# Fitting a minibinder to a RIO kinase surface

How can a binder cover exposed aromatic and aliphatic side chains when charged groups lie all around them? The nonpolar groups favor burial, while the charges need either water or a partner. This is the problem posed by a patch of strands and loops on serine protein kinase RIO from Nitrososphaerota.

The target sequence, possibly one domain of the protein: MEFESISELKKLLAQNYKIEKVEPRMFTSDAEVNIVRVTLASTDGKTKTIKAYREESHALREFIRNLH

The starting design, a 94-residue minibinder: MKKISRKEFKKELLNIYDDIVKKYPDDPDEIEKYLNKKLKEVEKKFKLSKKQKKKIKNMREMVKSFKKQFKENPDEREEIREDFLDILKVLILN

Backbone model:
């Protein structure tokens, strides 16, 4: 079963949203509490935000890195 | 000092989190001051496990970094605050 954040990203990409920003946030040296914020925008200016934490953040960033 | 269960520790921290969100949403200095005060009170009231002490250490580190990032990135303040509060809650719940 894939992470919810990746499923949501796939849905938004299928709806012609484009990834606008990928922002890793690090408030501590402990990688278990890190977050990634992904902002997507549609051509009509609607925006959506996906957040992933801990191991999910790593998986989401890797998924995005591997997009073409 | 008495030991505190995992469930009661989480409840104590969630109460602190809720107060931060309600009372100090836009003031990183007041958030840090309040959080550190309440965490010190928890440490005085209860005998904490190694895991509970590590969580408090992480929370202190997080609020210090949040304050620095908030001040240094004026164009992202709203996003930084939102992300800090979200991951703080994740830390408390886990």
């Amino acid at each position: 079963m894939e992470f919810e954040s990746i499923s949501e990203l796939k849905k938004l990409l299928a709806q012609n949203y484009k990834i606008e920003k990928v922002e890793p946030r690090m408030f501590t040296s402990d990688a278990e509490v890190n977050i990634v914020r992904v902002t997507l925008a549609s051509t009509d200016g609607k925006t959506k935000t996906i957040k992933a934490y801990r191991e999910e953040s790593h998986a989401l960033r890797e998924f995005i890195r591997n997009l073409h | 000092m008495k030991k505190i269960s995992r469930k009661e520790f989480k409840k104590e921290l969630l109460n602190i989190y809720d107060d931060i969100v309600k009372k100090y949403p836009d003031d990183p200095d007041e958030i840090e001051k309040y959080l550190n005060k309440k965490l010190k009170e928890v440490e005085k009231k209860f005998k904490l496990s190694k895991k509970q002490k590590k969580k408090i250490k992480n929370m202190r580190e997080m609020v210090k970094s949040f304050k620095k990032q908030f001040k240094e990135n004026p164009d992202e303040r709203e996003e930084i605050r939102e992300d800090f509060l979200d991951i703080l809650k994740v830390l408390i719940l886990n």

The binder meets the target mainly through helices 3 and 4. All structures and changes in binding described here come from computation, not experiment. Each trial mutates the parent sequence, meaning the best design so far, and is compared with it. Mutations are always in the binder.

## Trial 1: E79Q and I80M

In helix 4, E79 rests against target R37 and I80 against target F27. What follows from a neutral amide at the first position and a flexible methionine at the second?

Predicted binding is about the same, and the parent sequence stays. Q79 still meets R37, and M80 reaches R25 as well as F27. Some contacts elsewhere disappear, including binder E82's salt bridge to R37, so gains and losses may cancel.

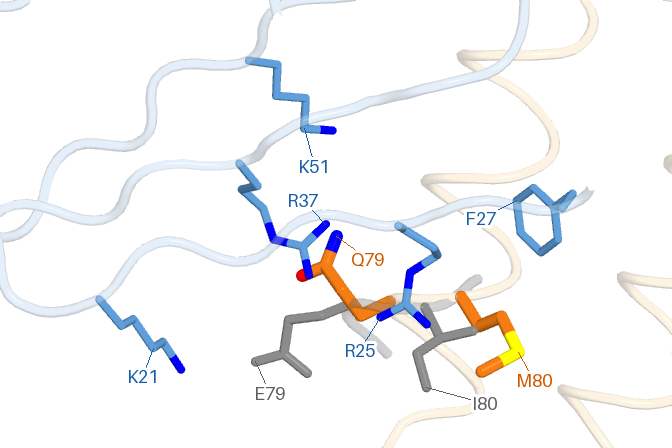
E79Q and I80M near target R25, F27 and R37, with old side chains in gray, new ones in orange and target residues in blue. Only one of the repeated predictions is pictured each time, with dashes for its possible hydrogen bonds; some don't hold up in repeat predictions, and the text doesn't count them.

## Trial 2: Q69Y and D83Q

Q69, in helix 3, hydrogen-bonds to the backbone of target M26 and touches F27. D83, in helix 4, forms salt bridges with target R25, R37 and K51 and touches F27 and I35. How do tyrosine and glutamine fare in their places?

The pair is predicted to diminish binding and is dropped. The model cannot place this variant reliably. Glutamine lacks the charge that suits the basic cluster, and tyrosine may not reproduce the backbone hydrogen bond, so either could be responsible.

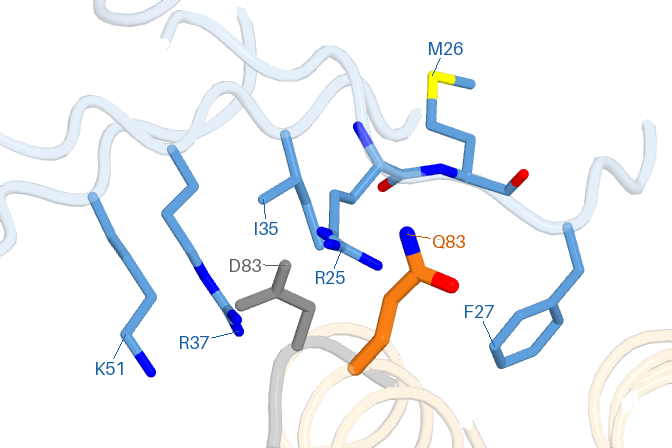
D83Q with target R25, R37 and K51.

## Trial 3: M62N and I80M

M62, in helix 3, lies against target F27 and T28, and I80 also touches F27. What happens with asparagine at 62 and methionine at 80?

This variant is less likely to bind, by the model, and is set aside with no dependable binding geometry. Since I80M was tolerated in trial 1, suspicion falls on M62N, whose polar amide may lack a partner in these largely nonpolar surroundings.

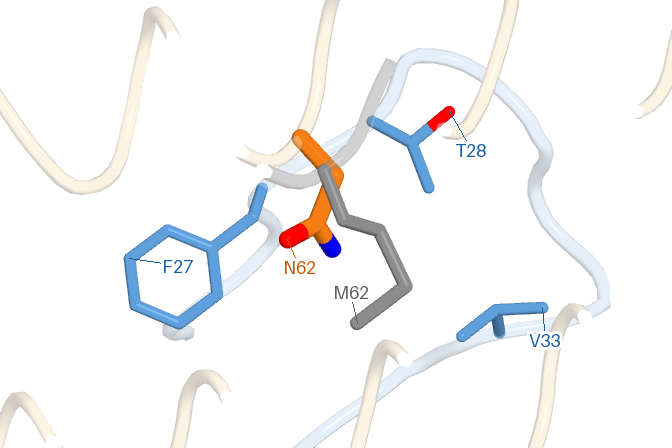
M62N beside target F27, T28 and V33.

## Trial 4: E76R and E82V

Loop residue E76 pairs with target R25 but also sits near the like-charged target E23. E82, in helix 4, forms salt bridges with target R37 and K51. What is the effect of reversing one charge and removing the other?

The result is a predicted loss, so the parent sequence remains. No trustworthy complex emerges. Arginine might suit E23, but the mutations together remove acidic partners from R25, R37 and K51, which probably matters more.

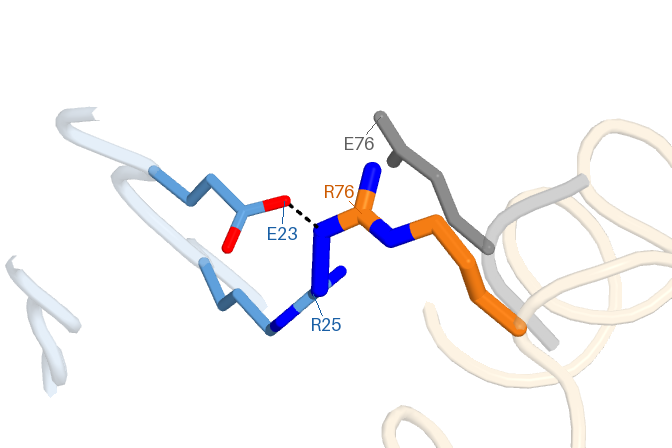
E76R near target E23 and R25.

## Trial 5: I80E and D86L

I80 touches target F27, while D86, further along helix 4, pairs with target K51 and lies against Y53. What if the nonpolar position becomes acidic and the acidic one nonpolar?

The model finds little change in binding, and neither mutation is kept. The binder, however, docks differently: E80 forms a salt bridge with R25, and L86 meets target V22, R61 and I64. The tie therefore says little about whether these residues suit the original arrangement.

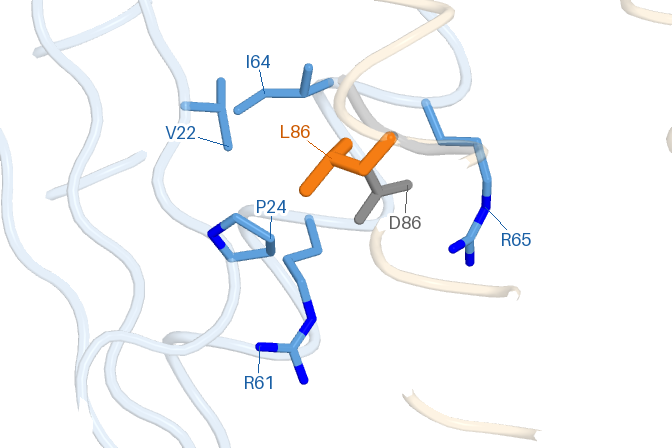
D86L near target V22, R61 and I64, with the parent binder superimposed on the variant's pose.

## Trial 6: D83R and V90I

D83 faces target R25, R37 and K51, and V90, late in helix 4, touches target Y53. How does the interface respond to arginine and a slightly larger branched residue?

Binding is predicted to diminish, and both mutations are discarded. The variant's position on the target is uncertain. Repulsion between R83 and the basic cluster is the likeliest cause, though V90I may contribute.

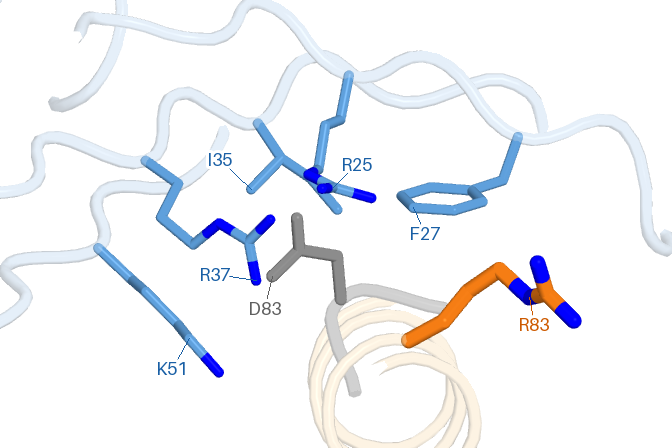
D83R with target R25, R37 and K51.

## Trial 7: S65N and L91S

S65, in helix 3, touches target F27, and L91, in helix 4, touches target V33. What comes of asparagine and serine here?

Together they are predicted to boost binding, and both enter the parent sequence. N65 keeps the contact with F27 and adds a hydrogen bond to its backbone, while S91 only grazes V33. The longer amide plausibly reaches a backbone group that serine could not, although the two mutations are not tested separately.

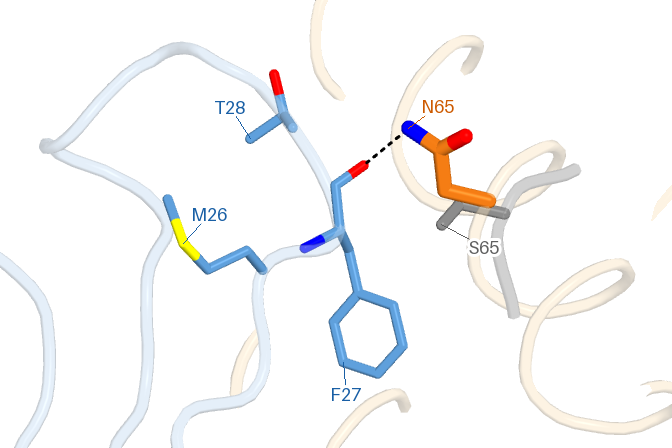
S65N beside target M26, F27 and T28.

## Trial 8: M62A and D86E

M62 now touches target F27, T28 and V33, while D86 meets target K51 and Y53. What does shortening the first side chain and lengthening the second do?

The design is more likely to bind, by the model, and becomes the parent sequence. A62 touches only V33. E86 keeps the K51 salt bridge and adds a hydrogen bond to Y53, though binder D83 loses its link to K51. Glutamate's extra reach may help. Methionine's bulk at 62 appears dispensable, which suggests that any trouble with asparagine there comes from its polarity or shape.

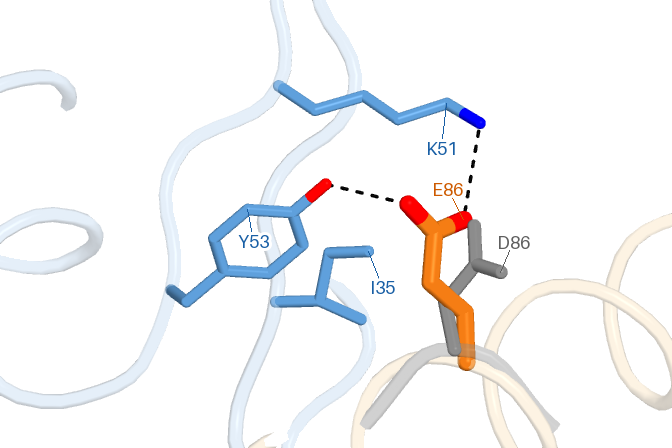
D86E with target I35, K51 and Y53.

## Trial 9: Y24G, I87A and N94A

Binder Y24, in a loop, has no lasting target contact. I87, in helix 4, touches target F27, V33, N34, I35 and Y53, and the terminal N94 rests against target R54. What happens when all three shrink?

The combination brings a predicted gain and is carried forward. A87 retains V33, N34 and I35, A94 still meets R54, and binder A62 now reaches F27. G24 makes no steady contact. Less bulk at 87 may let the helices settle closer, but no single mutation can be credited.

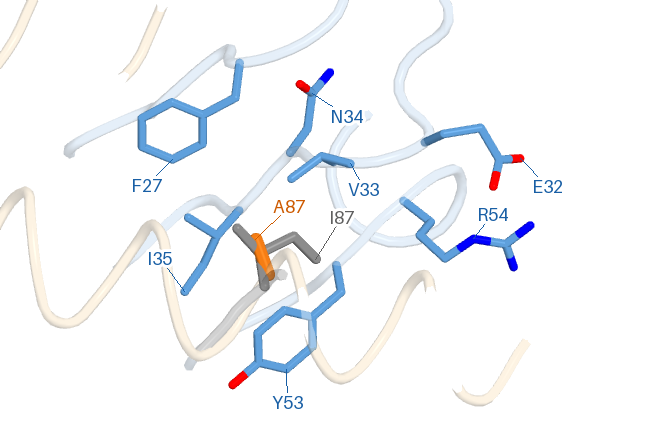
I87A with target F27, V33, N34, I35 and Y53.

## Trial 10: I80F

I80 now lies against target R25 and F27. How does an aromatic ring compare?

Predicted binding hardly moves, so isoleucine stays. F80 touches the same residues, while the contacts from binder A62 to F27 and from A87 to N34 are lost. The position seems to accept several nonpolar shapes without rewarding extra size.

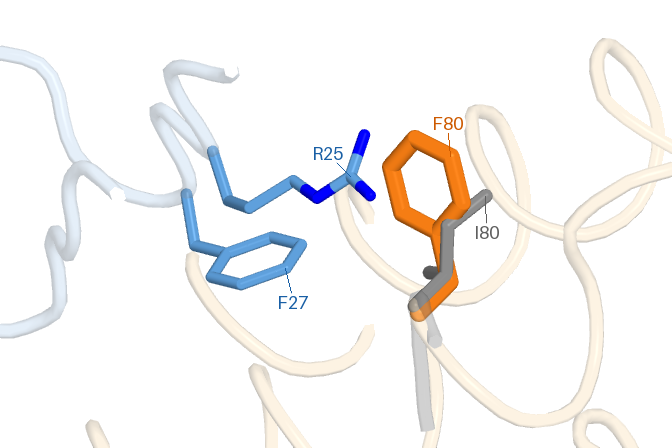
I80F beside target R25 and F27.

## Trial 11: E79A and D83R

E79 only brushes target R25 and R37, whereas D83 forms salt bridges with both. What do alanine and arginine do in these positions?

The predicted loss is large, and the variant is dropped without a reliable structure of the complex. As in trial 6, arginine at 83 would face positive charges, making it the main suspect. Removing the neighboring acid may add to the cost.

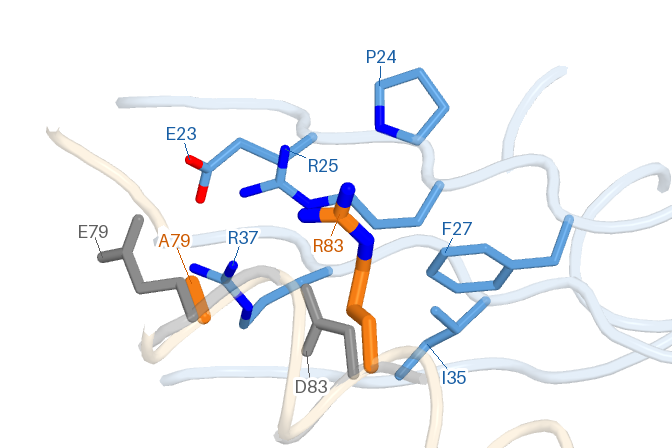
D83R and E79A near target R25 and R37, with the variant superimposed on the parent's pose.

## Trial 12: E79Q

E79 sits at the margin of target R25 and R37. What does glutamine do here as the sole mutation?

It is predicted to boost binding and joins the parent sequence. Q79 rests more firmly against R37. The glutamate was forming no steady salt bridge, so a neutral amide may be cheaper to shield from water. The tie in trial 1 involved an earlier parent and a second mutation, so the effect may depend on context.

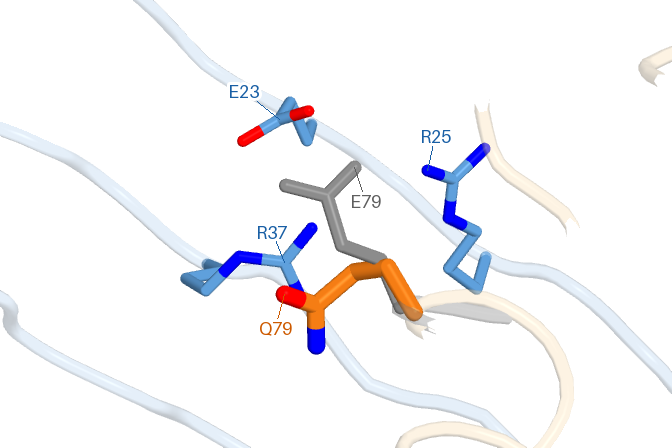
E79Q with target E23, R25 and R37.

## Trial 13: A62F and F84K

A62 touches target F27 and V33, and F84, in helix 4, also touches F27. What results from a ring at 62 and a lysine at 84?

The variant is far less likely to bind, by the model, and is not kept. It has no convincing docked arrangement. Lysine would bring a charge into the nonpolar lining around F27, and a rigid ring may not fit where flexible methionine did. Either could explain the loss.

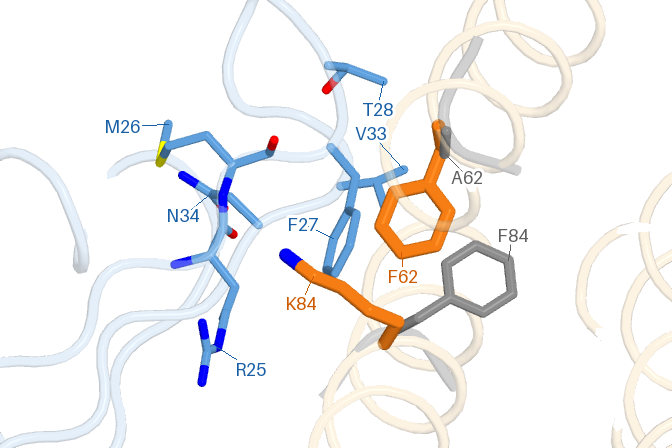
A62F and F84K near target F27 and V33, with the variant superimposed on the parent's pose.

## Trial 14: N58I and V90P

N58, in helix 3, hydrogen-bonds to target D30 and touches target E32. V90 lies against target Y53 and R54. How do isoleucine and proline fare?

A predicted gain makes this the new parent sequence. I58 keeps only the E32 contact, and P90 only Y53. Elsewhere, binder Q69 gains a hydrogen bond to R25, E86 a salt bridge to R37, and A87 a contact with F27, while binder K54 loses its salt bridge to D30. The mutated residues' own contacts do not explain the gain. A small shift in seating may, and proline is often less disruptive near a helix's end than in its middle.

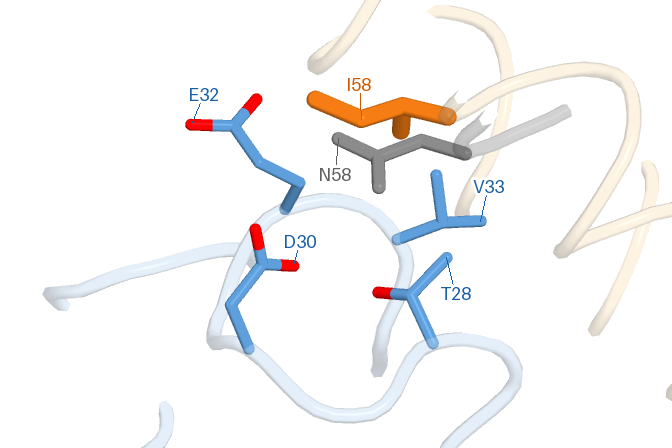
N58I near target D30, E32 and V33.

## Trial 15: I4V and E32K

Binder I4, in a loop, and binder E32, in helix 2, make no steady target contact. Do a smaller side chain and a charge reversal matter here?

Binding is predicted to stay about level, and the parent sequence is retained. Neither new residue engages the target, which probably explains the tie.

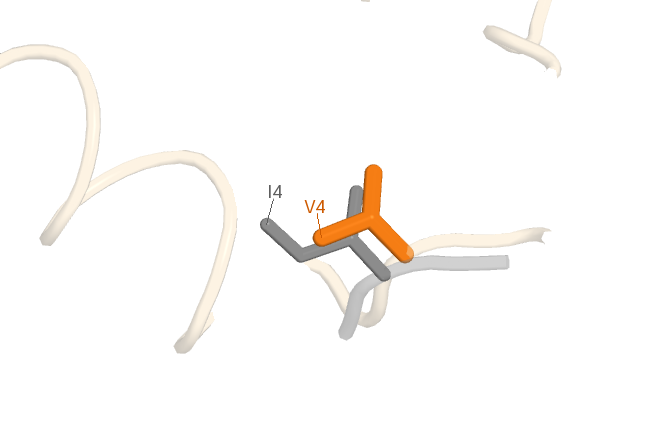
I4V, with no target residue close enough to be drawn.

## Trial 16: M1S and K71D

Binder M1 begins the chain and binder K71 lies in helix 3, both without a lasting target contact. What do serine and aspartate change?

The model shows no clear difference in binding, so neither is adopted. Both remain out of contact, suggesting that even on an interface helix, a charge matters little without a partner.

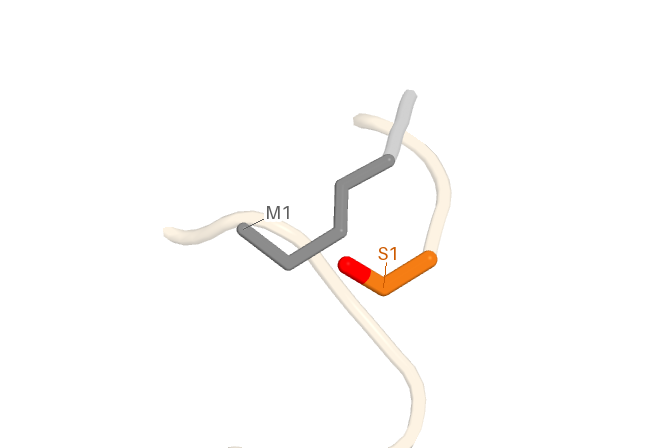
M1S, with no target residue close enough to be drawn.

## Trial 17: K47P

Binder K47 sits in a loop and has no steady contact with the target. What does a rigid proline do there?

Predicted binding is essentially unchanged, and lysine stays. P47 also makes no contact, and the loop appears to tolerate it.

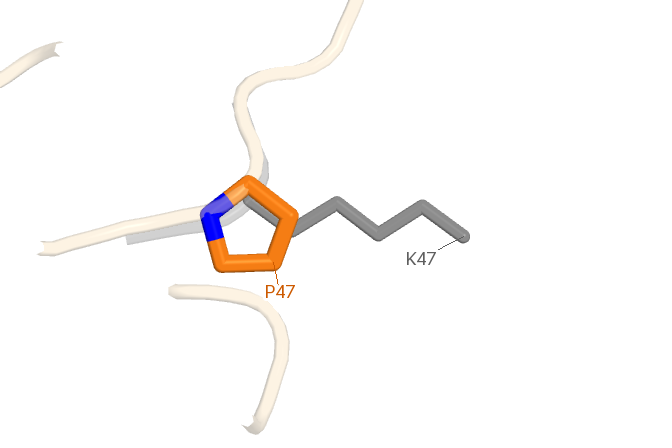
K47P, with no target residue close enough to be drawn.

## The resulting design

The best design comes from trial 14 and carries Y24G, N58I, M62A, S65N, E79Q, D86E, I87A, V90P, L91S and N94A. It is far more likely to bind than the starting design, by the model, and its interface is predicted with confidence.

Its sequence: MKKISRKEFKKELLNIYDDIVKKGPDDPDEIEKYLNKKLKEVEKKFKLSKKQKKKIKIMREAVKNFKKQFKENPDEREQIREDFLEALKPSILA

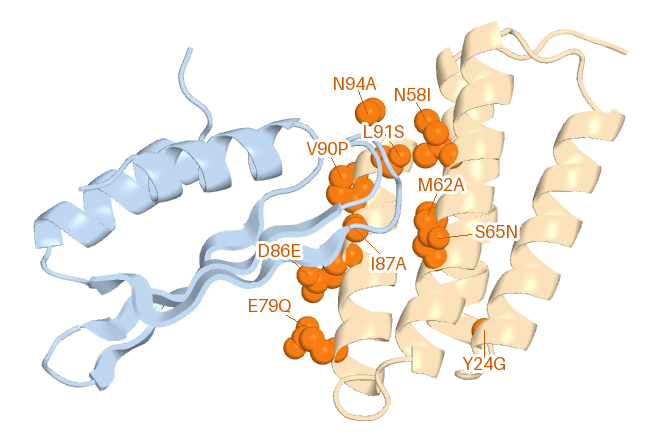
The whole final complex, with the target in pale blue, the binder in pale orange and side chains that differ from the start as orange spheres.

## What this target wants from a binder

The predictions favor a nonpolar lining around target F27, supplied by binder F66, I80 and F84, with polar groups reaching the nearby backbone. Binder N65 hydrogen-bonds to the backbone of F27, Q69 to that of M26, and E61 to S29.

At the basic cluster, they favor acids placed to form salt bridges: binder E76 with target R25, D83 with R25 and R37, and E86 with R37 and K51. At the marginal position 79, neutral glutamine is preferred to glutamate, the only predicted gain traced to a single mutation.

Near target V33, I35 and Y53, the favored designs have compact residues: binder A62, A87, P90 and S91. Binder K55 and S91 also offer polar partners to target E32.

The predictions argue against neutralizing or reversing D83, removing the acids at 76 and 82 together, putting asparagine or a bulky ring at 62, and putting a charge at 84. Each warning rests on paired mutations, so individual blame is inferred. Changes confined to positions away from the interface make little predicted difference.